Interviewer: The target is a response regulator receiver domain-containing protein from Tahibacter: MNQADVWSGGKAVVVDDNAASAFLLADFLRMIGHRADVLASAQLDVLVDAILAKEPDLVFLDLMLGQLSGHDVARVLRERGCEAYLVAVTGWGEPDDQKFSLDVGFDEHWTKPLDTSRVEVFMREKPRRSSKAAA

The starting binder is a nanobody: DVQLQASGGGSVQAGGSLRLSCVASQNLPLSALLGWYRQVPGSQRERVALISGGYPSYAGSVEGRFTISRDNAKNSIYLQMNNLKPEDSAVYYCRAPGYGDYWGQGTQVTVSS

This is the structural model for those sequences.
């Protein structure tokens, strides 16, 4: 891949109530040339406000945030006009339904563990929201 | 594995109503995805209705006729089924996707014309 074609300088937000996982992903995103913020809150409106204030290009959003559903966060973000690319992140023993995630406003649905090579390939181009359904 | 026990099935004439209930074996967080599936003998289980937090989603064949709801104090979800049709006849199961592979016995719904 030509170095000049690789996206950098994007604004990412990572939302996960597991601080170690969140900081590892954020650190990796910074290493490959992006800005990344880690956010967490148990309160829906507080978390949504914090995400919107960052004006992100994309959000990695865990579907289980303690008692708070990442599905509700995504729905409210879209209702407030958020245009960030939203990636649902789930693991074993957590919500795992791609269609439901897309229906509430996510652009993609990823199952843990998040391979750094997959993240790096994904981040090569600025993700763009599309009317095309994920196939 | 979380086990969910479905109940409330029965026989009803077309156009009738039934309300299914499901109780989880342990407390689930509000973030859990919960829902109803159904199976006709010889076919795969199909998704009927799911809910996560306050957001429900329905299969097209039941939208407008069925309503999923959740009572967190009772660790339960419900399926209100109105205007039932013979094609709604099936064994209904409740499940929390991602919380194991237990389906249980389900509850039979039989709709006669």
């Amino acid at each position: 891949m030509n170095q000049a074609d690789v996206w950098s300088g994007g604004k990412a937000v990572v939302v996960d109530d597991n601080a170690a996982s969140a900081f590892l992903l954020a650190d990796f995103l910074r290493m490959i040339g992006h800005r990344a913020d880690v956010l967490a809150s148990a309160q829906l409106d507080v978390l949504v406000d914090a995400i919107l204030a960052k004006e992100p290009d994309l959000v990695f959003l865990d579907l289980m945030l303690g008692q708070l559903s990442g599905h509700d966060v995504a729905r409210v973000l879209r209702e407030r006009g958020c245009e960030a690319y939203l990636v649902a992140v789930t693991g074993w023993g957590e919500p795992d339904d791609q269609k439901f995630s897309l229906d509430v406003g996510f652009d993609e649905h990823w199952t843990k563990p998040l391979d750094t090579s997959r993240v790096e390939v994904f981040m090569r181009e600025k993700p763009r929201r599309s009317s095309k359904a994920a196939a | 594995d979380v086990q969910l026990q479905a109940s409330g099935g029965g026989s009803v004439q077309a156009g009738g109503s039934l309300r299914l209930s499901c109780v989880a074996s342990q407390n689930l967080p509000l973030s859990a995805l919960l829902g109803w599936y159904r199976q006709v003998p010889g076919s795969q289980r199909e998704r009927v209705a799911l809910i996560s937090g306050g957001y429900p989603s329905y299969a097209g064949s039941v939208e407008g006729r069925f309503t999923i709801s959740r009572d967190n104090a009772k660790n339960s979800i419900y399926l209100q089924m109105n205007n039932l049709k013979p094609e709604d006849s099936a064994v209904y199961y409740c499940r929390a996707p991602g919380y194991g592979d237990y389906w249980g016995q389900g509850t039979q719904v039989t709709v006669s014309s």

How does it sit?

Designer: Every structure and outcome here is a computational prediction, with no assay behind it. Numbering runs sequentially along each chain, without an antibody scheme.

The binder's Leu33, Leu50, Ser52, Tyr55 and Ser57 surround Phe100 on a target helix. In CDR1, Leu30 and Ser31 hydrogen-bond to the target loop carrying Gly66 and Gln67, while CDR3 meets target Met64 and Gly93.

Interviewer: What does Pro56Ala in CDR2 do?

Designer: Predicted affinity rises sharply, and this mutant becomes the current lead. Both residues only graze target Phe100, so contacts don't explain the gain. Removing proline may let the backbone settle more comfortably.

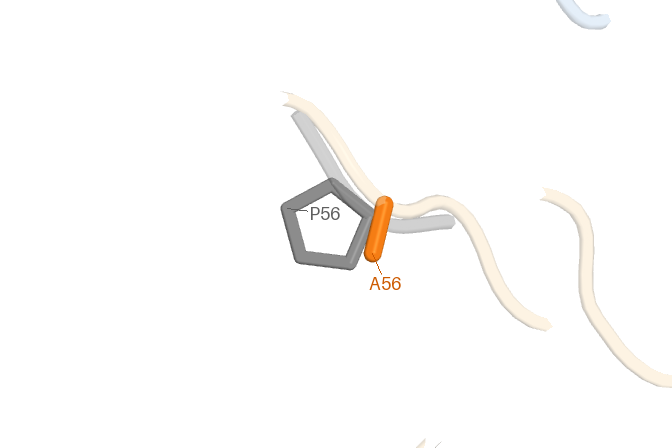
Pro56Ala, with the old side chain gray and the new one orange; target residues, blue in close-ups, are too distant to appear here. Dashes in these pictures mark polar contacts in a single prediction; the text counts only contacts that most of the models share.

Interviewer: And Ser57Val next door?

Designer: It ranks far lower. Serine rests against target Phe100, whereas the mutant has no reliably modelled binding position. A branched side chain may crowd that spot.

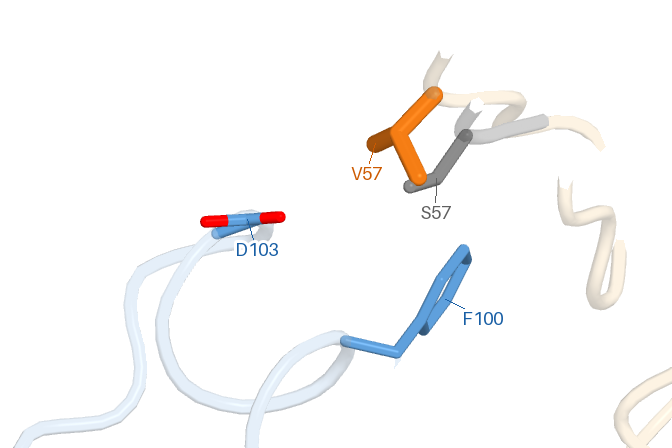
Ser57Val beside target Phe100 and Asp103.

Interviewer: What about Ser31Arg in CDR1?

Designer: Predicted affinity falls steeply. Serine touches target Met64 and Ser69 and hydrogen-bonds to the Gly66 backbone. With arginine, probably too long for this niche, no convincing complex emerges.

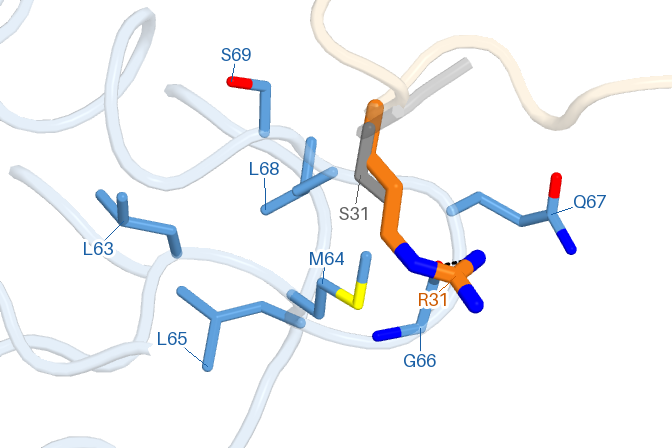
Ser31Arg with target residues Leu63 through Ser69.

Interviewer: How does Ile51Val with Pro97Ala fare?

Designer: It ranks far higher, and both replacements join the current lead. Binder position 51 still skims target Phe100, while the light contact of CDR3 position 97 shifts from target Glu94 to Trp92. Binder Gly98 gains a backbone hydrogen bond to Trp92, although binder Asp101 now approaches the similarly charged Glu94. CDR3 may be resettling, but neither replacement is tested alone.

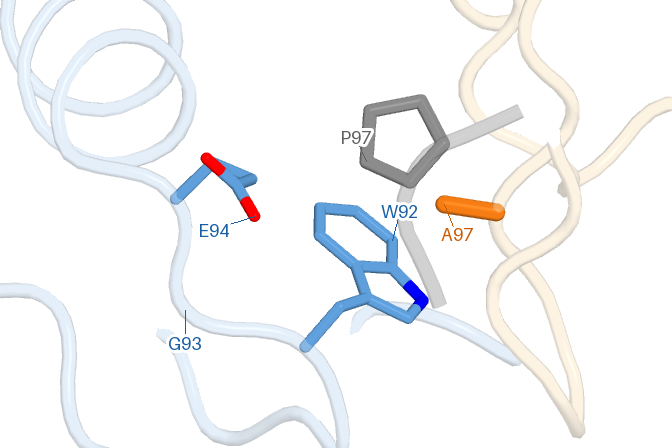
Pro97Ala near target Trp92, Gly93 and Glu94.

Interviewer: What happens with Leu33Gln and Gly53Ser?

Designer: Predicted affinity is much lower. In the current lead, Leu33 lies against target Trp92, Asp97 and Phe100, and Gly53 brushes target Ser69 and Asp72. The mutant cannot be placed reliably, and either replacement could be responsible.

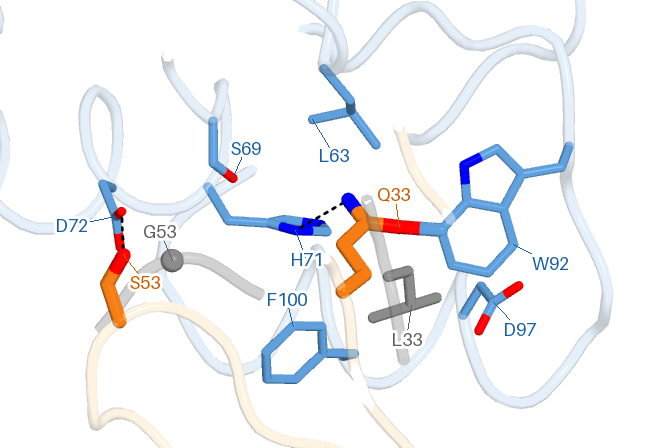
Leu33Gln and Gly53Ser with target Ser69, Asp72, Trp92, Asp97 and Phe100.

Interviewer: And Ser52Phe with Gly53Gln in CDR2?

Designer: This pair ranks far lower, with its placement uncertain. Binder Ser52 hydrogen-bonds to target Ser69 and His71. Phenylalanine has no hydroxyl to offer, and both replacements add bulk where room may be scarce.

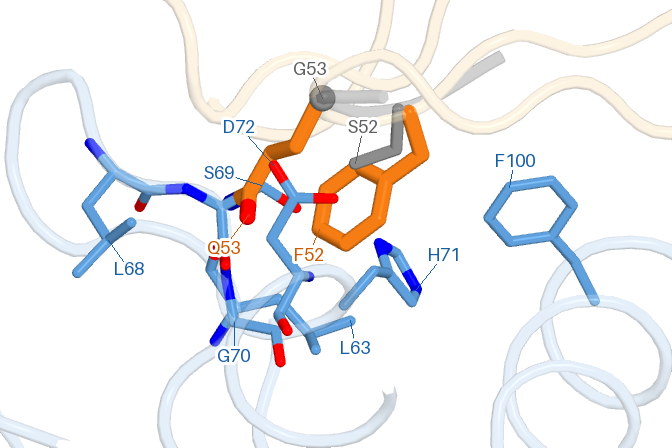
Ser52Phe and Gly53Gln laid onto the earlier design's pose, near target Ser69, His71, Asp72 and Phe100.

Interviewer: What of Tyr55Arg with Gly98Ala?

Designer: Predicted affinity falls a long way. Binder Tyr55 covers target Arg75, Phe100 and Val104; arginine keeps only Phe100. The backbone bond from binder position 98 moves from target Trp92 to Gly93, and target Asp97 trades its salt bridge with binder Arg95 for one with binder Arg47. Lost aromatic packing is a plausible cause, though not an isolated one.

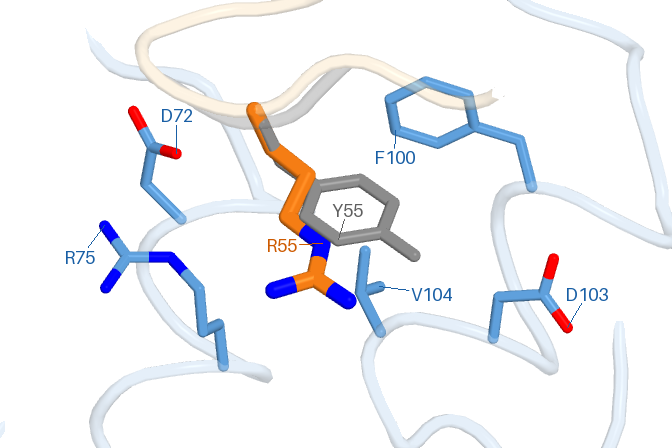
Tyr55Arg among target Arg75, Phe100 and Val104.

Interviewer: How about Val51Ile with Gly54Ser?

Designer: Predicted affinity is essentially unchanged, so the current lead stays. Binder position 54 keeps its backbone bond to target Asp72, and serine adds hydrogen bonds to target Asp72 and Arg75. Restored Ile51 still only skims target Phe100. The new bonds may merely repay the cost of displacing water, or the replacements may offset each other.

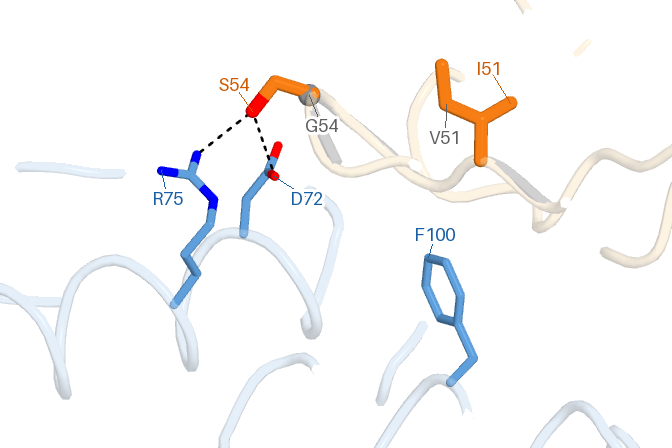
Gly54Ser and Val51Ile with target Asp72, Arg75 and Phe100.

Interviewer: And Leu50Arg with Tyr99Phe?

Designer: That mutant ranks much lower. Arginine retains leucine's contacts with target Asp96 and Phe100 and adds salt bridges to Asp96 and Asp97. Meanwhile, phenylalanine largely loses tyrosine's contact with target Met64. That loss, or the cost of burying a charge, may outweigh the bridges.

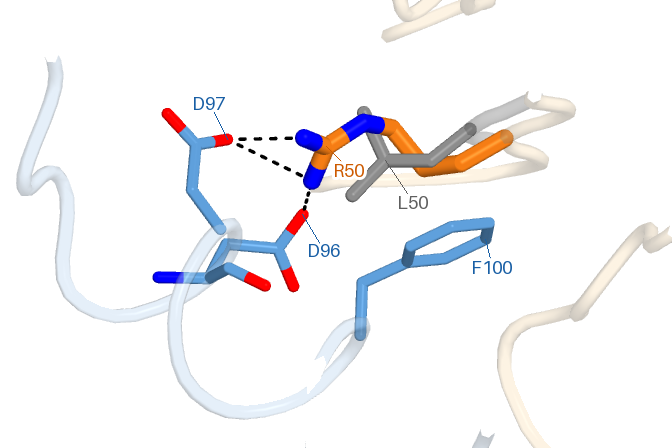
Leu50Arg beside target Asp96, Asp97 and Phe100.

Interviewer: What do Ser31Gly and Gly53Arg do together?

Designer: Predicted affinity falls heavily, and no dependable arrangement is found. Glycine removes the side chain that engages the target's Met64 loop, while arginine may crowd target Ser69 and Asp72. Their effects can't be separated.

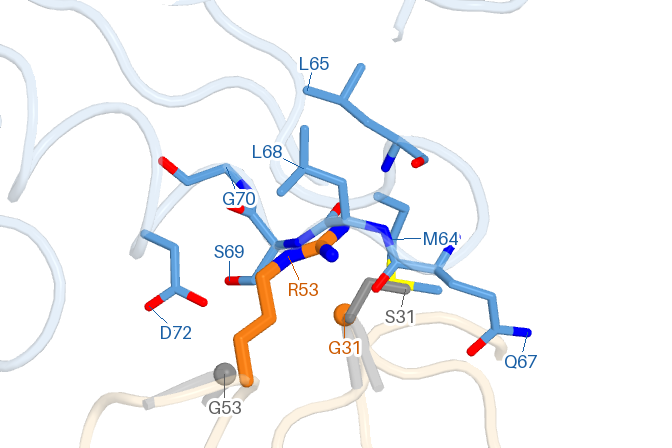
Ser31Gly and Gly53Arg laid onto the earlier design's pose, near target Met64, Ser69 and Asp72.

Interviewer: What about Leu33Gln alone?

Designer: Predicted affinity is lower. Glutamine still touches target Trp92 and hydrogen-bonds to Asp97, but loses Phe100, suggesting that these aromatic rings prefer a hydrophobic neighbour. The earlier pairing with Gly53Ser does more damage, which implicates that serine too, at least alongside glutamine.

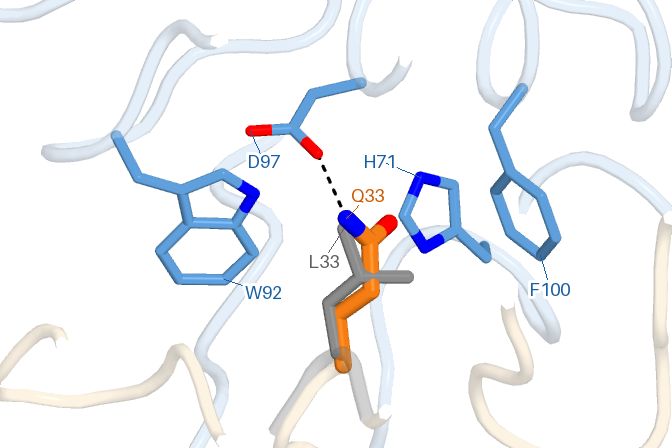
Leu33Gln with target His71, Trp92, Asp97 and Phe100.

Interviewer: And Leu50Val with Gly53Asn?

Designer: It ranks far lower, without a trustworthy model of the complex. Valine may fall short of target Asp96 and Phe100, which leucine reaches, and asparagine may not fit where glycine does.

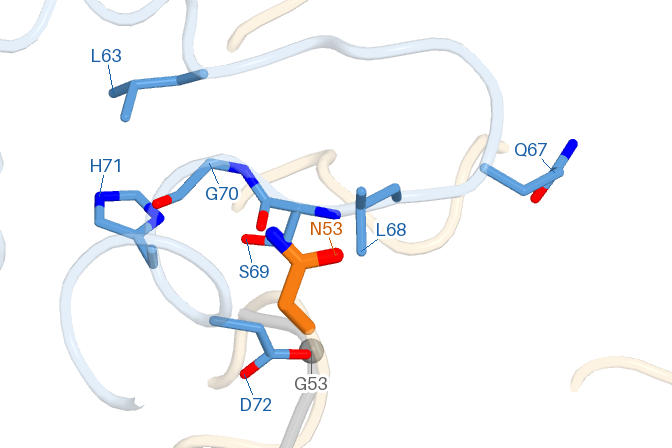
Gly53Asn laid onto the earlier design's pose, near target Ser69, His71 and Asp72.

Interviewer: How does Ser31Ile with Ala32Leu in CDR1 compare?

Designer: Predicted affinity is far lower. Isoleucine touches target Met64, Gln67 and Leu68 but lacks serine's bond to target Gly66, and binder Leu30 loses its backbone bond to Gln67. Binder position 32 hardly meets Met64 either way. Greasy contact seems a poor substitute for those bonds, though Ala32Leu may contribute.

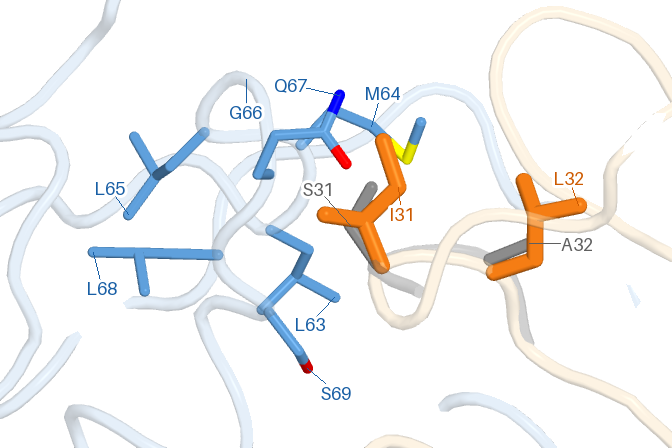
Ser31Ile and Ala32Leu along target Leu63 through Ser69.

Interviewer: What does Arg95Tyr in CDR3 do?

Designer: Predicted affinity falls sharply. Arginine lies against target Glu94 and forms a salt bridge with target Asp97; tyrosine makes no lasting contact. Binder Leu33 also loses Asp97, and binder Gly98 loses its bond to target Trp92. The positive charge probably anchors CDR3 on this acidic patch.

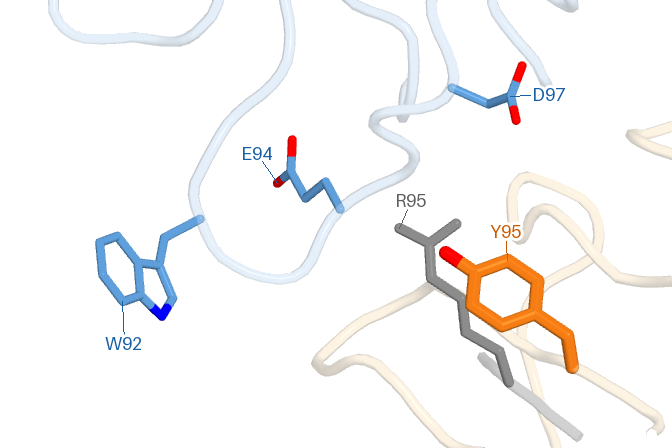
Arg95Tyr near target Trp92, Glu94 and Asp97.

Interviewer: And Gly98Ala with Asp101Val?

Designer: This mutant ranks higher and becomes the current lead. Alanine keeps the backbone bond to target Trp92. Valine removes a negative charge near target Glu94 and settles against Trp92. Less repulsion and better packing plausibly help, though neither replacement is isolated.

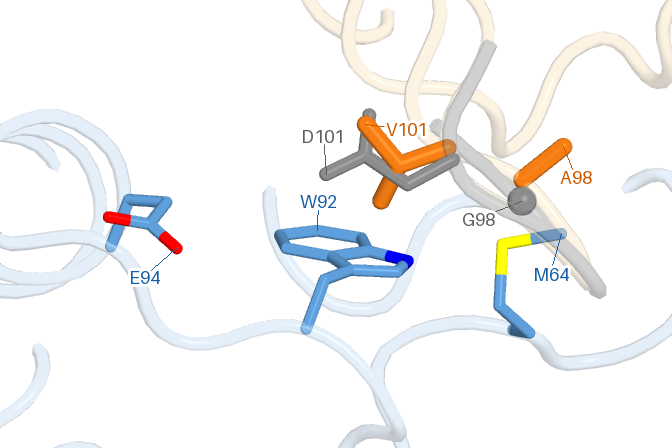
Gly98Ala and Asp101Val with target Met64, Trp92 and Glu94.

Interviewer: Which design is best overall?

Designer: The one carrying Ile51Val, Pro56Ala, Pro97Ala, Gly98Ala and Asp101Val. It ranks far higher than the start, with a confidently predicted interface: DVQLQASGGGSVQAGGSLRLSCVASQNLPLSALLGWYRQVPGSQRERVALVSGGYASYAGSVEGRFTISRDNAKNSIYLQMNNLKPEDSAVYYCRAAAYGVYWGQGTQVTVSS

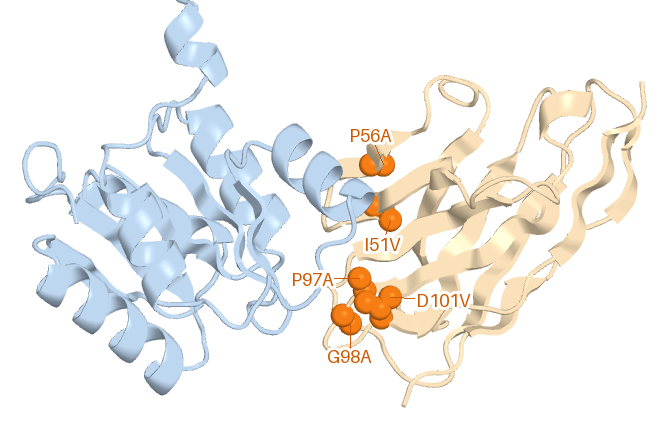
The final complex, with the target pale blue, the binder pale orange and side chains that differ from the start as orange spheres.

Interviewer: So what does this target want from a binder?

Designer: The predictions favor hydrophobic cover for target Phe100 from binder Leu33, Leu50 and Tyr55, with a small Ser57 alongside. They favor compact hydrogen-bonding side chains at binder Ser31, facing target Gly66, and binder Ser52, facing target Ser69 and His71. In CDR3, they favor positive Arg95 opposite target Asp97, Tyr99 against target Met64, and small nonpolar residues at 97, 98 and 101 around target Trp92. Alanine is preferred to proline at binder position 56.

They disfavor bulk at binder positions 31 and 57, and probably 52 and 53, as well as glutamine at 33 and possibly negative charge near target Glu94. Extra hydrogen bonds or salt bridges do not by themselves ensure higher predicted affinity, especially when packing is lost.